# Tuning a minibinder against an acyl dehydratase

The target is an acyl dehydratase from Actinomycetes: MTTTSAAGYDLSQLCLAAGTRLGVSDWLSVEQARIDCFADATGDHQWIHVDAEQAASGPFGTTIAHGYLTLSLVPALVWQVYRTEGLSMEINYGLDRVRFPAPVGVGSRIRAVVDLLSVDPSGEGFQVRTRITVEIEGGDKPACVAETLAYVVPSTVPTTESRDS

The starting design is a minibinder of 69 residues: MRIEDLFRDPRLRPYLEELARRQPEAFRELMSGRVKGRPINPSAINYFQYLVRRGDLDEAERFLELLLQ

A model of the two together, with the target as the first chain:
Amino acid sequence: MTTTSAAGYDLSQLCLAAGTRLGVSDWLSVEQARIDCFADATGDHQWIHVDAEQAASGPFGTTIAHGYLTLSLVPALVWQVYRTEGLSMEINYGLDRVRFPAPVGVGSRIRAVVDLLSVDPSGEGFQVRTRITVEIEGGDKPACVAETLAYVVPSTVPTTESRDS
Amino acid sequence: MRIEDLFRDPRLRPYLEELARRQPEAFRELMSGRVKGRPINPSAINYFQYLVRRGDLDEAERFLELLLQ
């Protein structure tokens, strides 16, 4: 497997890249062990996720990942695509919209497509908005579409007097 | 907010005029809203305004140079 290095963006580069696709992560296999671990961590042991025998006769023909597991994998996938550099602070501020158009069957491979929507001033920093599309290998509908919000503050702040305003 | 509105701040106007003198092509394209015939994305415009309002004029000039690339 060839390792793909994430692209580093300082704030000027990120602002220039707004409205473009930043990249695509490597594929990740979603196996039953990971699904079971997520079920244990969250307490969500619905049979469609954890009971292979019952799921085989169910609506999806196999166990499927929790929608929230797919969403929770997004940060790790996005870290493969890009990083913002030169920050004193970066906060996962939240999400605007999340949809789960298609189920992720056990053994499926998924990847994240990262579209940078905007970078806008907000207070002392910037609000970075992305759209993450989680694709399923061989599928025609995404596993997840999420609009994410990060708040970032550049690390360099002039300390001289008010003439800067 | 439009770039032209920055000229209404008397603290910023001399800096904007100096940037226009140093980087006339980049500044002209910025004011037209296009680079190489393509619309400039709003985040790039907002970042330029952020740099000017902070008085970070060397960085604003470097950003104008990047805009042409």

The binder sits across a target helix spanning L11 to L16 and the neighbouring strands. From a loop, binder N41 hydrogen-bonds to the backbone at the end of that helix. Binder helix 4 presents S43, N46 and Y50 to the strands, while its Y47 touches both helix and strand. From binder helix 5, F63 and L66 rest against target L16.

All structures and outcomes here are inferred by computation rather than measured. Each design applies its swaps to the baseline, the best design so far.

## 1. N41Y and L67A

Binder N41 hydrogen-bonds to the backbone of target C15 and L16 and rests on A18, while binder L67 grazes target L16. Consider N41Y with L67A, a pair predicted to worsen binding. No reliable placement emerges, and the baseline stays. A tyrosine ring probably cannot reproduce the small amide's backbone bonds, though this design does not separate the swaps.

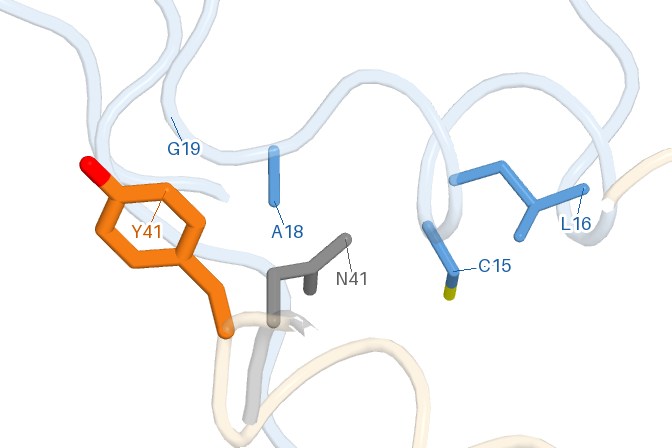
N41Y beside target C15, L16, A18 and G19, with the old side chain gray, the new one orange and target residues blue. These views use one predicted model apiece and draw its polar contacts as dashes; the description keeps to bonds found in a majority of the models.

## 2. R54W and G55S

Neither binder R54, in helix 4, nor G55, in the following loop, keeps contact with the target. The short version for R54W with G55S: worse predicted binding. The binder's position becomes uncertain, so contacts offer no explanation. The loop may need glycine's flexibility, and both swaps are dropped.

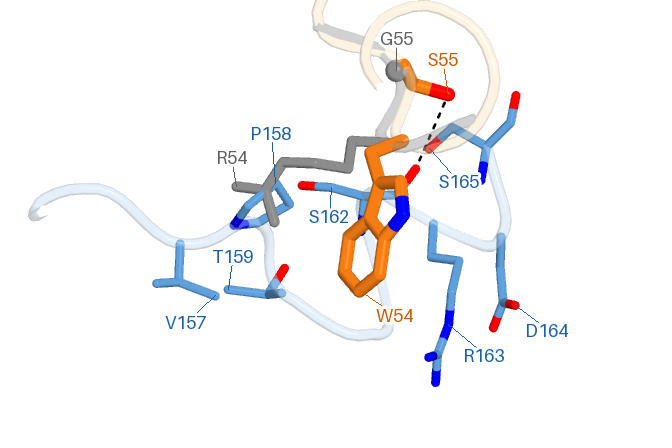
R54W and G55S with target V157 to T159 and S162 to S165.

## 3. S43M and G55K

Binder S43 lies against target V119 and hydrogen-bonds to its backbone, whereas binder G55 has no regular partner. S43M with G55K seems to diminish predicted affinity sharply. No dependable pose results, and the pair is discarded. Methionine lacks the hydroxyl and may crowd the strand, although losing the glycine could also contribute.

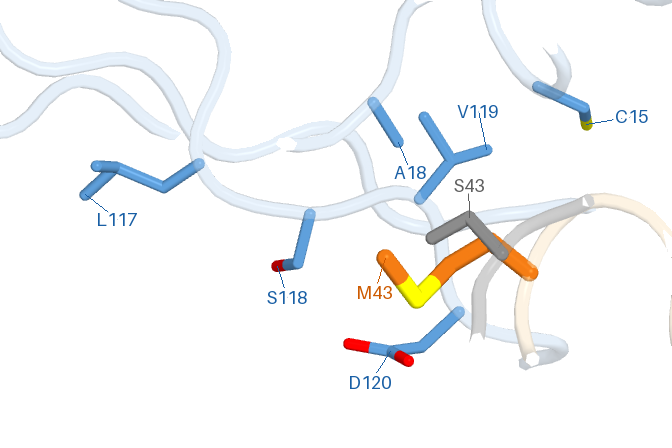
S43M with target C15, A18 and L117 to D120.

## 4. N46S and L66E

Binder N46 hydrogen-bonds to target D120 and touches P121, and binder L66 leans on target L16. The computed guess is that N46S with L66E leaves binding about unchanged, so the baseline stands. Serine keeps the P121 contact but loses the bond, glutamate only brushes L16, and binder Y50 gains contact with target P154. The lost interactions may be modest, or offset by the new one.

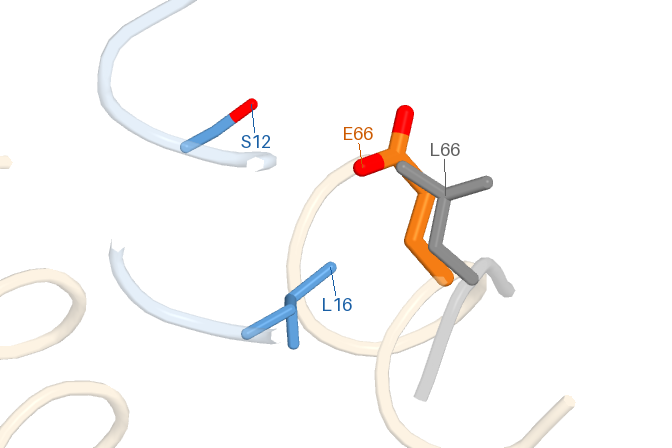
L66E beside target S12 and L16.

## 5. E61A

Binder E61, in helix 5, makes no lasting target contact. With E61A applied, predicted binding is roughly maintained. Alanine finds no partner either, suggesting that this side chain matters little to the interface. The swap is not kept.

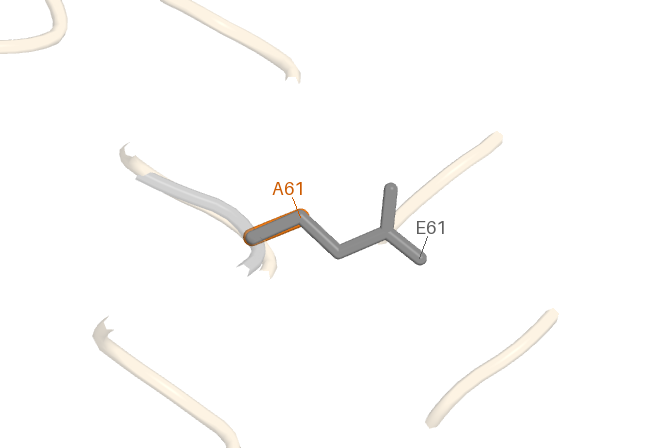
E61A, with no target residue near enough to draw.

## 6. R54E

This swap reverses the charge of binder R54, which has no settled target partner. If R54E is made, binding is expected to be comparable. Glutamate is equally unengaged, so charge here probably counts for little. The baseline keeps its arginine.

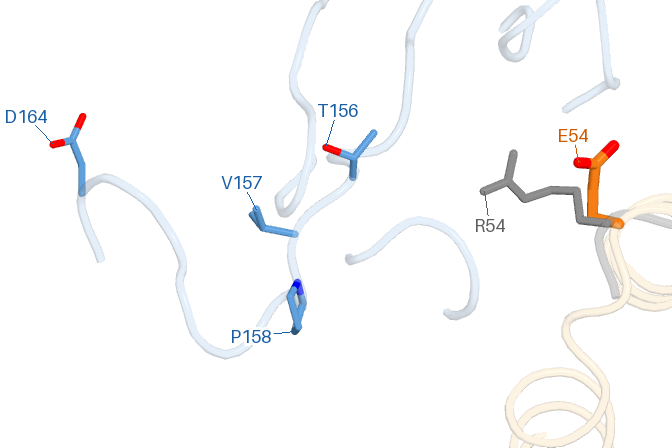
R54E with target T156, V157, P158 and D164.

## 7. N41R

Binder N41 holds the backbone of target C15 and L16 through hydrogen bonds. Consider N41R, which is predicted to worsen binding greatly. The binder cannot be placed with confidence, and the swap is rejected. Arginine can donate hydrogen bonds but is probably too long to make them where asparagine does.

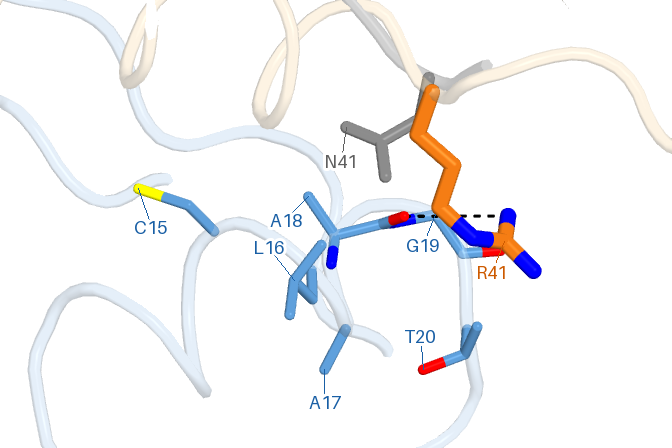
N41R beside target C15 to T20.

## 8. Y15L and N46K

Binder Y15, in helix 2, has no consistent target contact, while binder N46 hydrogen-bonds to target D120 and rests on P121. The short version for Y15L with N46K: much better predicted binding. This design becomes the baseline.

Binder K46 forms a salt bridge with target D120 and still touches P121, while binder L15 stays off the interface. Elsewhere, binder N41 adds a bond to the backbone of target A18, binder A44 meets target L16, and binder E59 approaches the similarly charged target D10. Pairing a positive lysine with a negative aspartate is the likeliest source of the gain, but Y15L may share the credit.

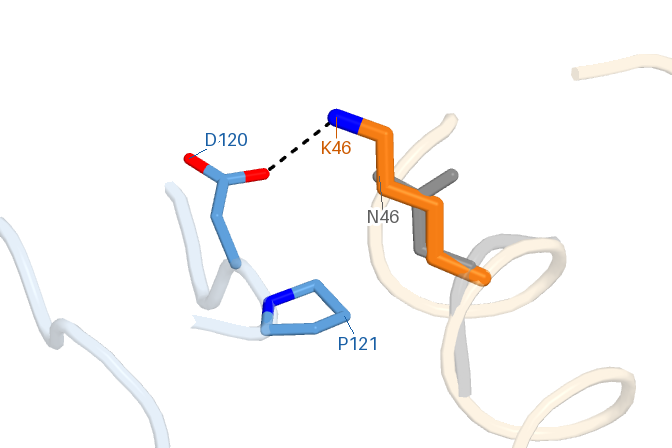
N46K beside target D120 and P121.

## 9. N41A

Binder N41 now bonds to the backbone of target C15, L16 and A18. N41A seems to diminish modelled affinity severely and is dropped. Alanine still touches A18, but the hydrogen bonds vanish. Since a small replacement fares badly, as the large ones do, the position probably needs the amide's particular reach and bonding geometry.

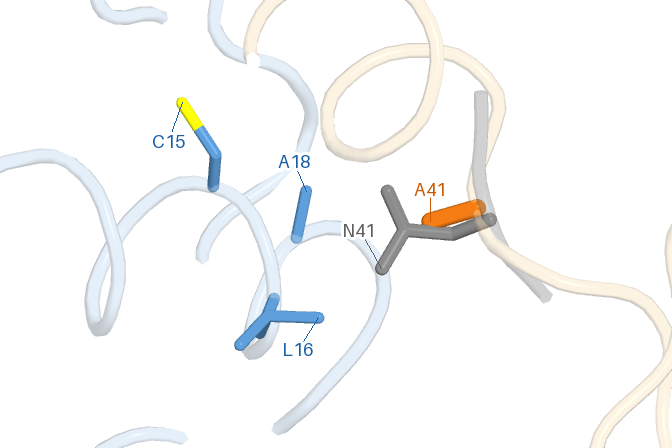
N41A beside target C15, L16 and A18.

## 10. Y47L and R54L

Binder Y47 nestles among target L11, S12, C15 and F126, while binder R54 remains unengaged. The computed guess is that Y47L with R54L weakens binding greatly. No trustworthy pose appears, and the baseline holds. Leucine may be unable to span this largely nonpolar patch as a ring does, though an effect of R54L cannot be excluded.

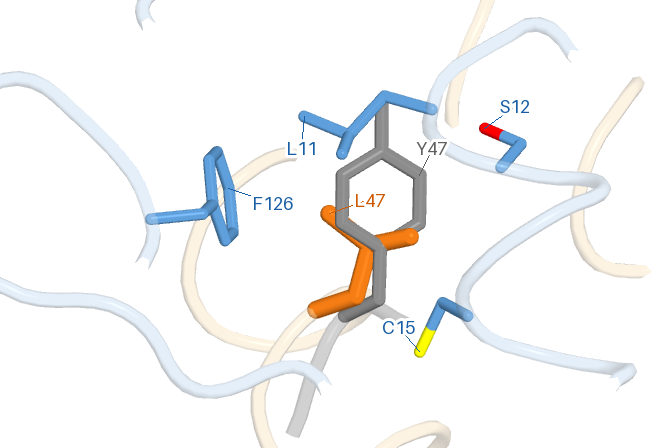
Y47L with target L11, S12, C15 and F126.

## 11. R54D and L67F

In this baseline, binder L67 rests on target L16, and binder R54 has no stable contact. With R54D and L67F applied, predicted binding is reduced, and neither is kept. Phenylalanine still meets L16 and aspartate finds no partner, but binder N41 loses its bond to target A18. The larger ring may nudge the interface, or aspartate, a poor helix former, may unsettle helix 4.

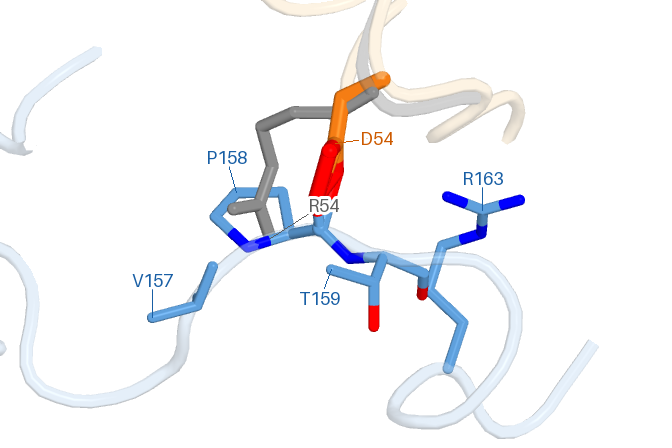
R54D with target V157, P158, T159 and R163.

## 12. Y47F and Y50L

Binder Y47 covers target L11, S12, C15 and F126, and binder Y50 also lies against F126. If Y47F and Y50L are made, binding is expected to be poorer. Both new side chains keep the same partners, so contacts do not explain the decline. The hydroxyl at 47 or the broad ring at 50 may matter, and both tyrosines stay.

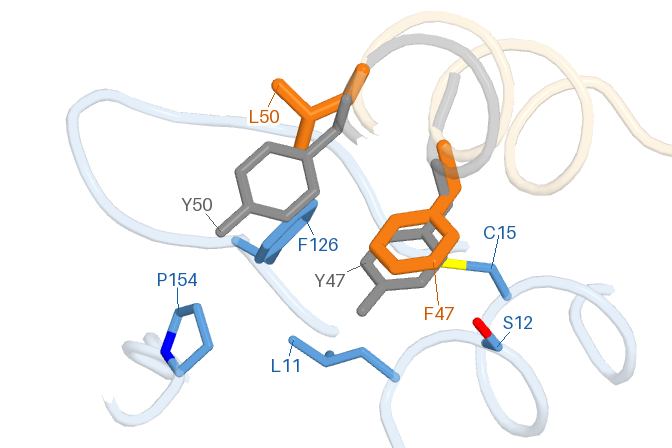
Y47F and Y50L with target L11, S12, C15, F126 and P154.

## 13. L51V and E59L

Binder L51 skims target S12, while binder E59 hydrogen-bonds to that serine and sits near the negative target D10. Consider L51V with E59L, which tends to worsen computed binding. The pair is set aside.

Valine loses touch with the target, and leucine only grazes S12. Binder Y47 gains a bond to that serine and binder L66 moves against it, but binder F63 leaves it and binder N41 loses its bond to target A18. These losses may outweigh any relief from charge repulsion.

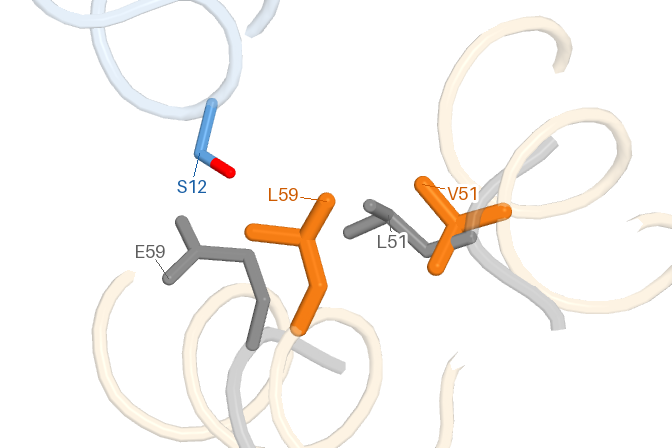
E59L and L51V beside target S12.

## 14. P14I and V35I

Binder P14, in helix 2, and V35, in a loop, have no persistent target contacts. The short version for P14I with V35I: much worse predicted binding, so the baseline stays. Neither isoleucine engages the target, yet binder N41 stops resting on target A18, binder A44 leaves target L16, and binder E59 moves from target D10. A change in the binder's own shape is a possible cause.

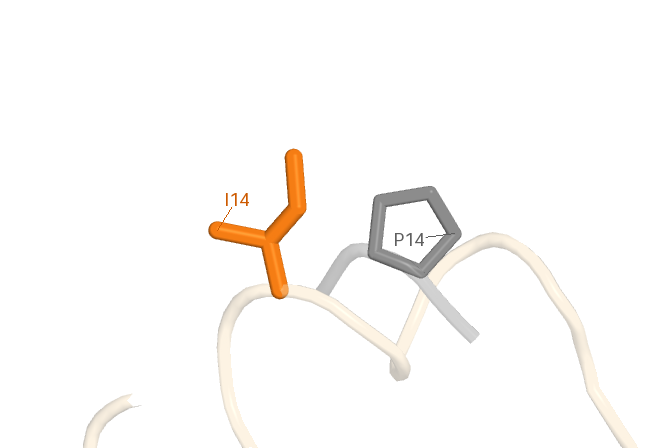
P14I, with the old binder laid onto the new pose and no target residue near enough to draw.

## 15. L67A

Binder L67, in helix 5, lies against target L16. L67A seems to enhance predicted affinity, and it joins the baseline. Alanine still touches L16, so the contacts leave the gain unexplained. A smaller side chain may let the helices settle together more easily, which would fit the decline in the design containing L67F. The result also points to N41Y as the liability in design 1, although that baseline differs.

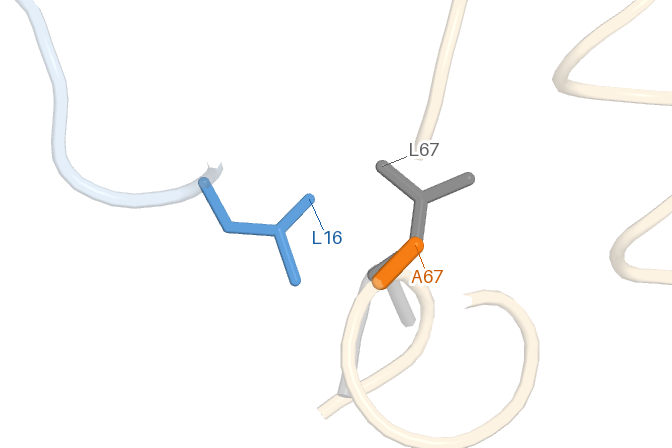
L67A beside target L16.

## 16. D56N and F63Y

Binder D56, in a loop, brushes target T159, and binder F63 presses on target S12 and L16. The computed guess is that D56N with F63Y weakens binding greatly, and both are dropped.

Asparagine has no regular contact, while tyrosine keeps the ring's partners and adds a bond to the backbone of S12. The pose shifts, however: binder S43 meets target C15, binder N41 no longer rests on target A18, binder A44 leaves target L16, and binder E59 draws away from target D10. Accommodating the hydroxyl may cost more than its bond returns, though D56N could contribute.

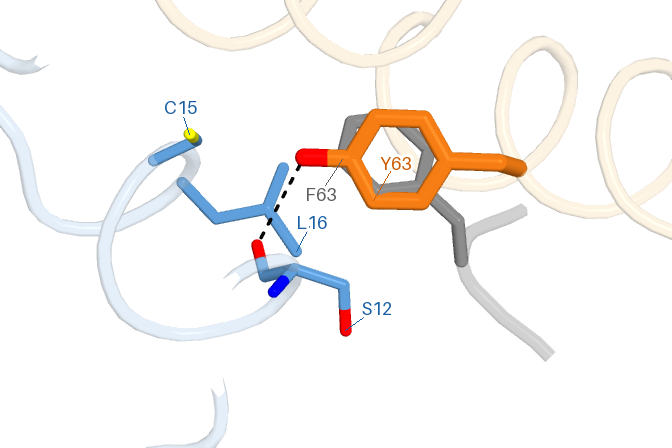
F63Y with target S12, C15 and L16.

## 17. F7K and P39A

Binder F7, in helix 1, and P39, in the loop leading to N41, make no sustained target contact. With F7K and P39A applied, predicted binding is enhanced, and both enter the baseline. Neither new residue engages the target, so the contacts give no reason. An indirect effect on the fold or the loop is plausible.

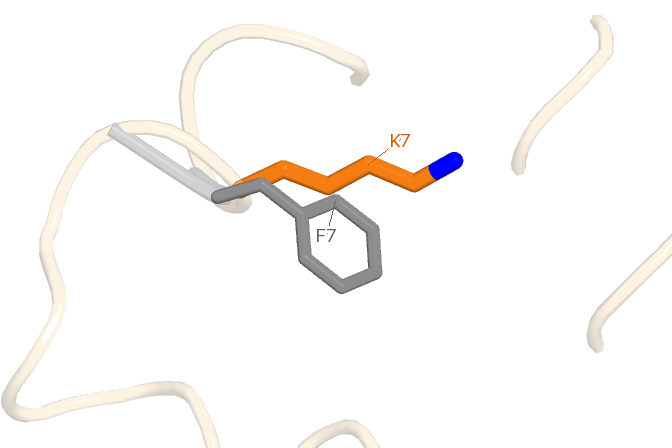
F7K, with no target residue near enough to draw.

## What the target wants

The best design overall carries F7K, Y15L, P39A, N46K and L67A: MRIEDLKRDPRLRPLLEELARRQPEAFRELMSGRVKGRAINPSAIKYFQYLVRRGDLDEAERFLELALQ

It is predicted to bind far better than the start, through a confidently modelled interface.

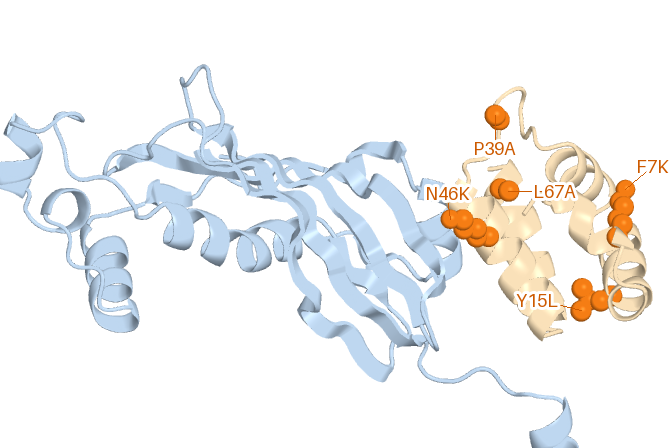
The final complex, with the target pale blue, the binder pale orange and side chains that differ from the start as orange spheres.

The predictions favor short polar side chains against the target's backbone: asparagine at binder position 41 for target C15, L16 and A18, and probably serine at 43 for target V119. They also favor positive charge opposite the target's aspartates. Binder K46, introduced together with Y15L, pairs with target D120, and in the final complex binder R62 pairs with target D10, near the bond from binder E59 to target S12.

Across the nonpolar surface around target L11, C15, L16 and F126, the favored binder keeps tyrosines at 47 and 50 and phenylalanine at 63, with small alanines at 44 and 67. Binder positions 61 and 66 appear more tolerant.

The clearest thing to avoid is replacing binder N41. Paired swaps also argue, less directly, against bulk at 43 or 67, losing the ring at 47, adding a hydroxyl at 63, or replacing G55. Residues away from the interface deserve care too, since swaps there move predicted binding in both directions.